Q: What is the target, and where is its site?

A: It is a protein containing the cyanophage Pam3 baseplate plug gp18 domain. The site spans strands and loops that mix arginines with hydrophobic side chains.

Q: Here is the target sequence: MTNYAFTGNETKAITFTPTLDGTVYNASVTWNIAAQRWYITITSGDGTRLITRPMVESPADRDINLLFGVFTSTLVWREINGVIEVN

And the starting 72-residue minibinder: DLREEMKALLKAYFSGLTEEEAEHIVDIAEYGDERSAIPWLEAFLGPGVLDNPEFIRKVKELMREFRKLKSQ

The two are predicted to dock like this:
Amino acid sequence: MTNYAFTGNETKAITFTPTLDGTVYNASVTWNIAAQRWYITITSGDGTRLITRPMVESPADRDINLLFGVFTSTLVWREINGVIEVN
Amino acid sequence: DLREEMKALLKAYFSGLTEEEAEHIVDIAEYGDERSAIPWLEAFLGPGVLDNPEFIRKVKELMREFRKLKSQ
């Protein structure tokens, strides 16, 4: 498990490079003004966008996988801990 | 319970959903708000989901019930 800091209170977008299913991807979490919420985007190294989805927090006892259906790796926003968990 | 009601609603309108897909959408509805859940619904069910106002109304009603339970 790899953790990336994200509280939901950031004033700027965050970016990180998670390893998903054995490959490194570009991830960004950006504020969508029209939707008034954070979105996660996963982009391959060649710039292909694989995921654009609203961030949804996971409670401590349930994993809401934001990569559902695209990767075997999981990405969960544990808002109560201020982190994104990648497994 | 509310999760089973939500799954039944999804299956009534979209009979091709797998159990795993339905469970994931219910998780999104339970922990997301309407602005989070609707884009997820479009991604899984297709953009035509927004053209059924009765379905959307029922989804929003169940989401409000989820929030009531969490505020207790």

What kind of evidence is there?

A: Every structure and binding effect here is computed, not measured. Each step edits the incumbent, the best design so far.

Q: What does Arg3→Gly/Glu20→Ala/Arg35→Lys do?

A: Binder Arg3 lies near target Arg62, Glu20 touches target Phe68, and Arg35 meets target Gln36 and Arg37. Predicted affinity falls sharply. No reliable pose emerges, so contacts cannot explain why.

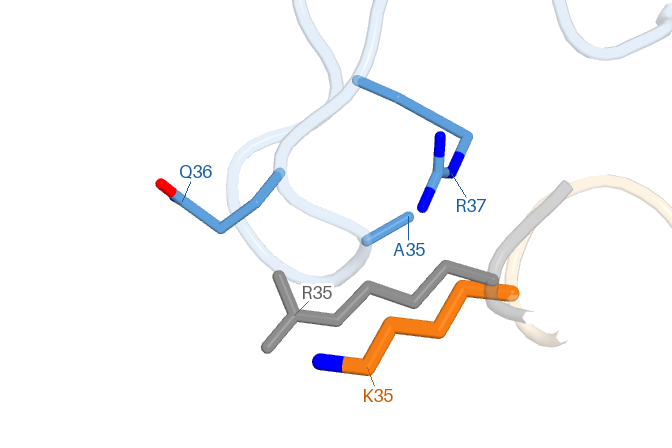
Arg35→Lys near target Gln36 and Arg37, with the old side chain gray, the new one orange and target residues blue. In every panel, a dashed line is a polar contact in that particular model; the description keeps to bonds found in a majority of the models.

Q: And Pro39→Asp/Trp40→Tyr, in helix 3?

A: Both original residues touch target Pro54; Trp40 also hydrogen-bonds to its backbone and contacts target Arg53 and Leu66. The ranking hardly moves, and the incumbent stays. Asp39 gains a hydrogen bond to target Tyr39, perhaps offsetting Tyr40's loss of Leu66 and the backbone bond.

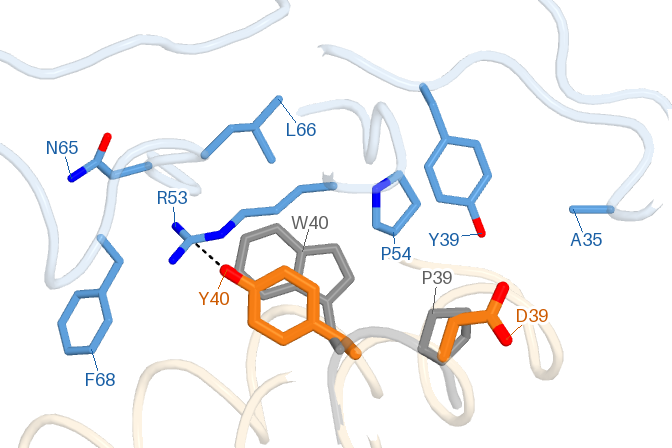
Pro39→Asp/Trp40→Tyr beside target Tyr39, Arg53 and Pro54.

Q: What about Asp27→Trp/Arg35→Gln?

A: Asp27, in helix 2, forms a salt bridge with target Arg62 and touches target Ile64; Arg35 rests against target Gln36 and Arg37. The pair ranks far worse. There is no dependable pose, though removing the acid may matter.

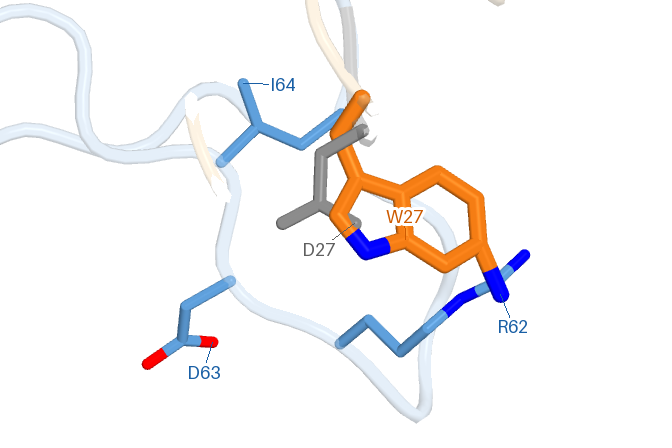
Asp27→Trp near target Arg62 and Ile64.

Q: How does Arg3→Leu/Ile28→Lys fare?

A: Arg3 neighbors target Arg62, and Ile28 leans on target Val56. This step is predicted to weaken binding greatly. The pose is uncertain, but a charge would plausibly suit that hydrophobic spot poorly.

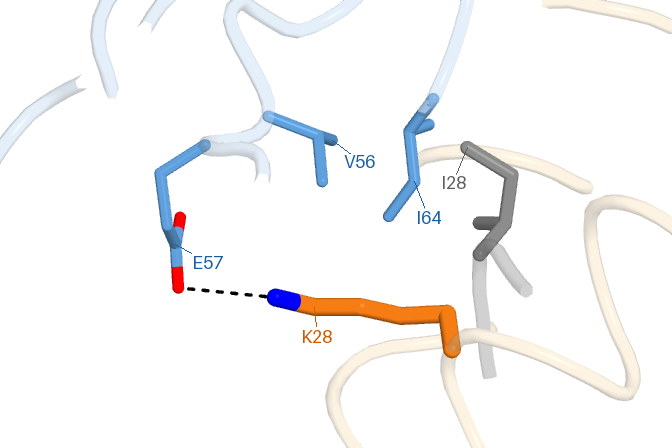
Ile28→Lys near target Val56 and Ile64.

Q: And His24→Tyr/Arg35→Phe?

A: His24 contacts target Asn65 and Phe68, while Arg35 contacts target Gln36 and Arg37. The combination is computed to be unfavorable. Without a trustworthy pose, the cause stays open.

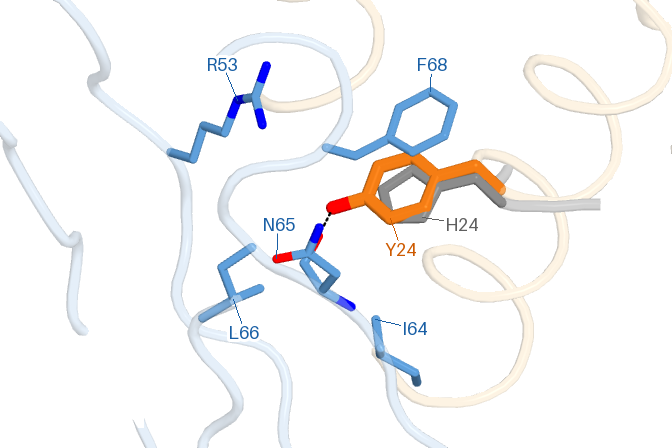
His24→Tyr beside target Asn65 and Phe68.

Q: What happens with Asp27→Pro/Glu30→Asn?

A: Both acids pair with target Arg62. The edits are predicted to destabilize the complex severely. No clear pose results; lost charge pairing and a proline disrupting helix 2 are both plausible causes.

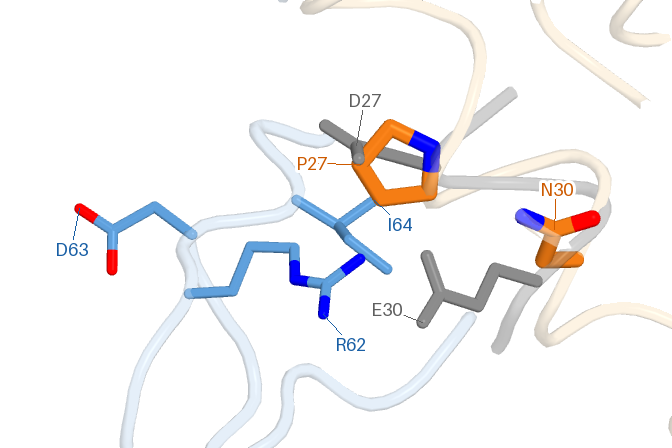
Asp27→Pro/Glu30→Asn near target Arg62 and Ile64.

Q: What of Ile25→Leu/Trp40→Tyr/Ala43→Glu?

A: Ile25 and Ala43 make no steady contact; Trp40 meets target Arg53, Pro54 and Leu66. Predicted affinity rises, making this the incumbent. Tyr40 keeps Arg53 and Pro54, Glu43 grazes target Thr52, and binder Pro39 loses Pro54. These contacts do not explain the gain, though an acid may suit the arginine-rich site.

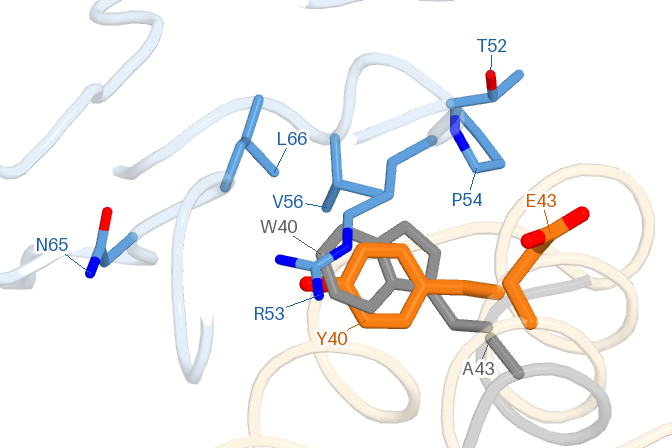
Trp40→Tyr/Ala43→Glu beside target Thr52, Arg53 and Pro54.

Q: And Tyr13→Phe/His24→Phe?

A: Tyr13, in helix 1, has no lasting target contact, and His24 now touches target Phe68. The pair is predicted to strengthen binding greatly and is carried forward. Phe13 stays off the interface, Phe24 meets Phe68, Pro39 regains target Pro54, and Tyr40 hydrogen-bonds to that residue's backbone. A less polar ring may suit Phe68, but neither edit is tested alone.

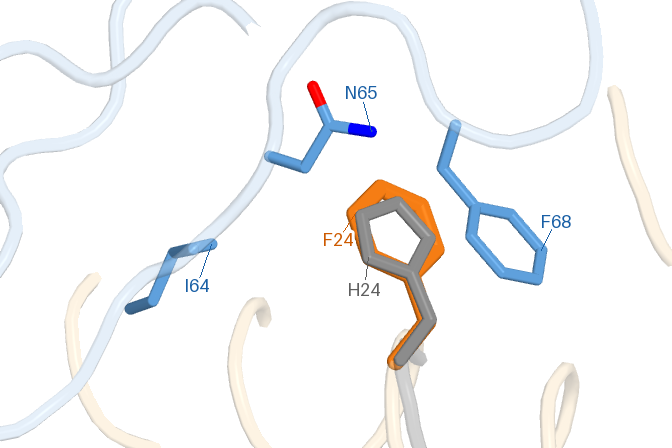
His24→Phe near target Asn65 and Phe68.

Q: What does Glu43→Lys/Phe44→Leu do?

A: Glu43 now forms a salt bridge with target Arg53, and Phe44 lies against target Arg53 and Phe68. The result ranks worse. Lys43 only brushes Arg53, and Leu44 keeps just Phe68, so a looser hold on that arginine is the likely cost.

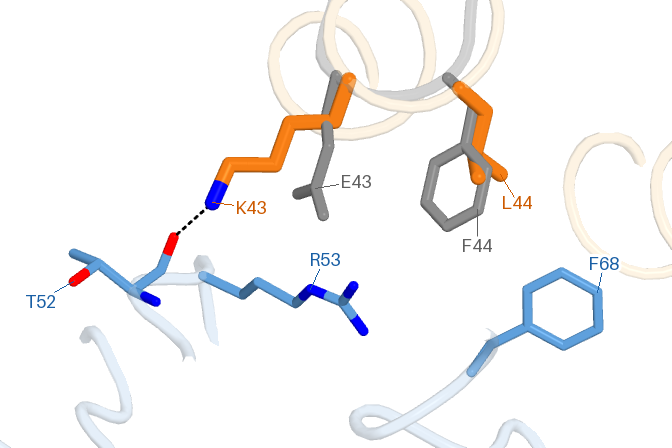
Glu43→Lys/Phe44→Leu beside target Arg53 and Phe68.

Q: How about Gly32→Glu/Asp33→Ser/Glu43→Leu?

A: In the binder's loop, Gly32 skims target Val56 and Asp33 pairs with target Arg37; Glu43 pairs with target Arg53. The step is computed to be highly unfavorable. Both salt bridges vanish, as does Glu30's with target Arg62, and Glu32 lands near target Glu57. Poorer charge matching probably contributes.

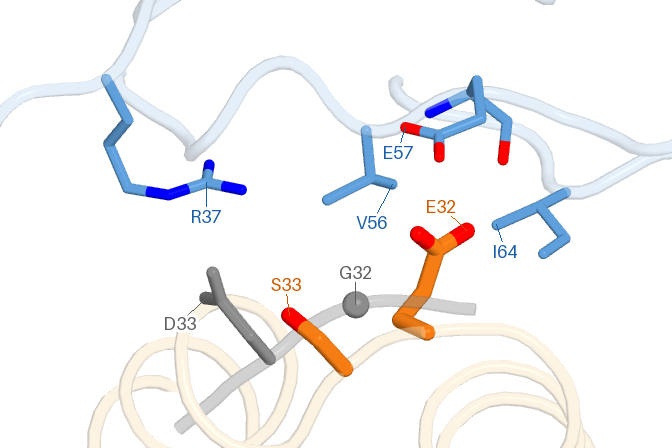
Gly32→Glu/Asp33→Ser near target Arg37, Val56 and Glu57.

Q: And Glu20→Gln/Phe24→Leu/Tyr40→Phe?

A: Glu20 and Phe24 touch target Phe68; Tyr40 meets target Arg53 and bonds to the target's Pro54 backbone. Predicted affinity falls steeply. Gln20 and Leu24 still reach Phe68, while Phe40 adds target Val56 and Leu66 but cannot make the hydrogen bond. The missing charge, ring or hydroxyl could each be responsible.

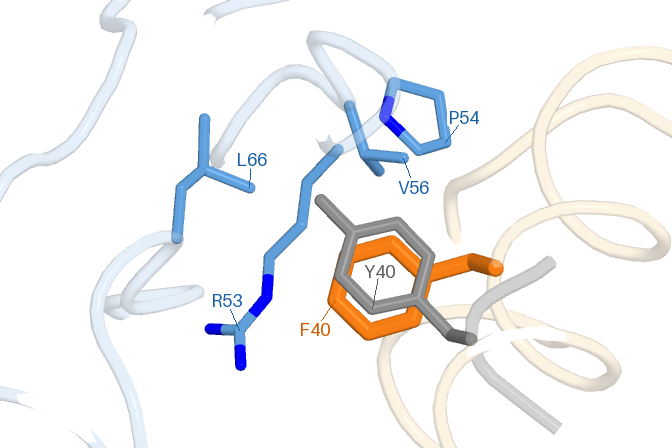
Tyr40→Phe among target Arg53, Pro54, Val56 and Leu66.

Q: What follows from Arg3→Trp/Asp33→Tyr?

A: Arg3 rests on target Arg62 despite their like charges, and Asp33 bridges to target Arg37. This design ranks far worse. Trp3 scarcely reaches Arg62, Tyr33 contacts target Val56 and Glu57, and binder Asp27 and Tyr31 lose target Ile64. The new contacts apparently cannot replace the salt bridge and packing.

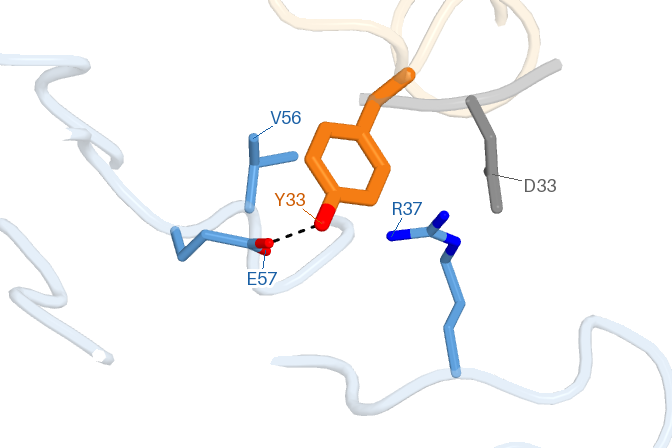
Asp33→Tyr near target Arg37, Val56 and Glu57.

Q: And Arg3→Asp/Phe24→Leu?

A: Arg3 sits against target Arg62, and Phe24 against target Phe68. The edits are predicted to weaken binding substantially. Asp3 nevertheless forms a salt bridge with Arg62, and Leu24 adds target Ile64, while Arg35 and Phe44 slip off target Arg37 and Arg53, respectively. Leu24 appears in two poor variants, suggesting without proving that the ring matters.

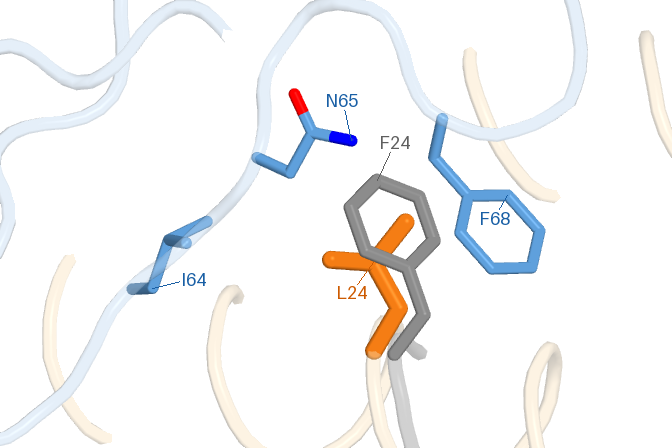
Phe24→Leu beside target Ile64 and Phe68.

Q: What about Phe14→Lys/Pro39→Glu?

A: Phe14, in a loop, has no steady target partner, and Pro39 touches target Pro54. The pair is predicted to stabilize the complex and joins the incumbent. Glu39 keeps Pro54 and both touches and hydrogen-bonds to target Tyr39, while Ser36 bonds to target Arg37. Glutamate's reach may help, though Lys14 could contribute without a contact.

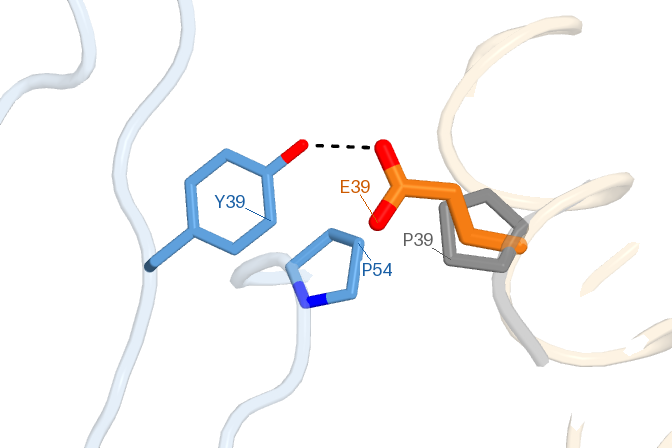
Pro39→Glu beside target Tyr39 and Pro54.

Q: How does Glu20→Gln/Ile28→Phe fare?

A: Glu20 touches target Phe68, and Ile28 now meets target Val56 and Ile64. The step is computed to be strongly unfavorable. Phe28 adds target Leu66, but Glu30 loses its bridge to target Arg62, and Arg35 leaves target Arg37. The larger ring may displace neighbors, or losing Glu20's charge may hurt.

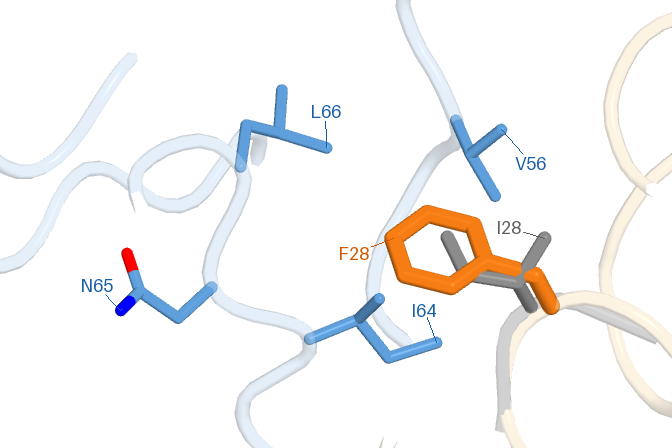
Ile28→Phe among target Val56, Ile64 and Leu66.

Q: And Tyr31→Asn/Asp33→Glu?

A: Tyr31 covers target Pro59, Arg62 and Ile64, and Asp33 pairs with target Arg37. Predicted affinity is essentially unchanged, so the incumbent remains. Asn31 retains Pro59 and Ile64. Glu33 hardly reaches Arg37, but binder Glu39 takes up a salt bridge to it, possibly compensating.

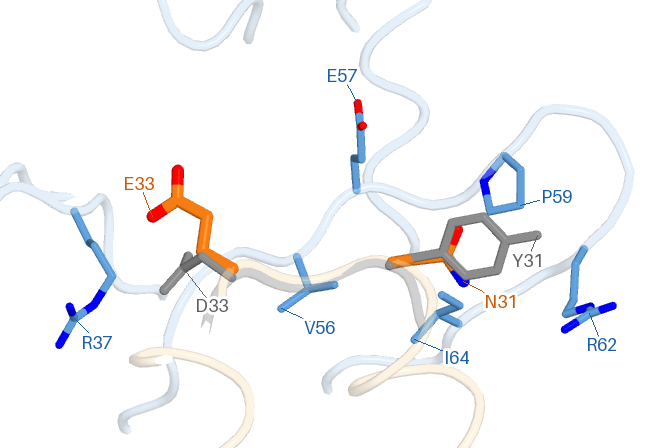
Tyr31→Asn/Asp33→Glu near target Arg37, Pro59, Arg62 and Ile64.

Q: Which design is best overall?

A: The one carrying Tyr13→Phe/Phe14→Lys/His24→Phe/Ile25→Leu/Pro39→Glu/Trp40→Tyr/Ala43→Glu ranks far better than the start and has a confidently predicted interface.

Its sequence is: DLREEMKALLKAFKSGLTEEEAEFLVDIAEYGDERSAIEYLEEFLGPGVLDNPEFIRKVKELMREFRKLKSQ

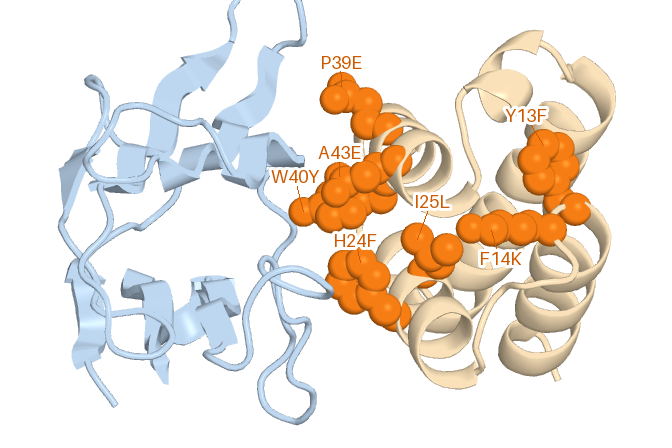
The final complex, with the target pale blue, the binder pale orange and side chains that differ from the start as orange spheres.

Q: What does this target want from a binder?

A: The predictions favor acids facing the target's arginines: binder Asp27 and Glu30 at Arg62, Asp33 at Arg37, and Glu43 at Arg53. They also favor binder Phe24 and Phe44 against target Phe68, and a modest hydrophobic side chain, Ile28, against target Val56 and Ile64. Binder Glu39 and Tyr40 supply hydrogen bonds to target Tyr39 and the Pro54 backbone, while binder position 31 appears more tolerant.

Because the edits come in groups, these preferences are inferences. The predictions argue against removing those acids, placing lysine or phenylalanine at binder position 28, or putting leucine at 24. Extra contacts alone do not guarantee higher predicted affinity.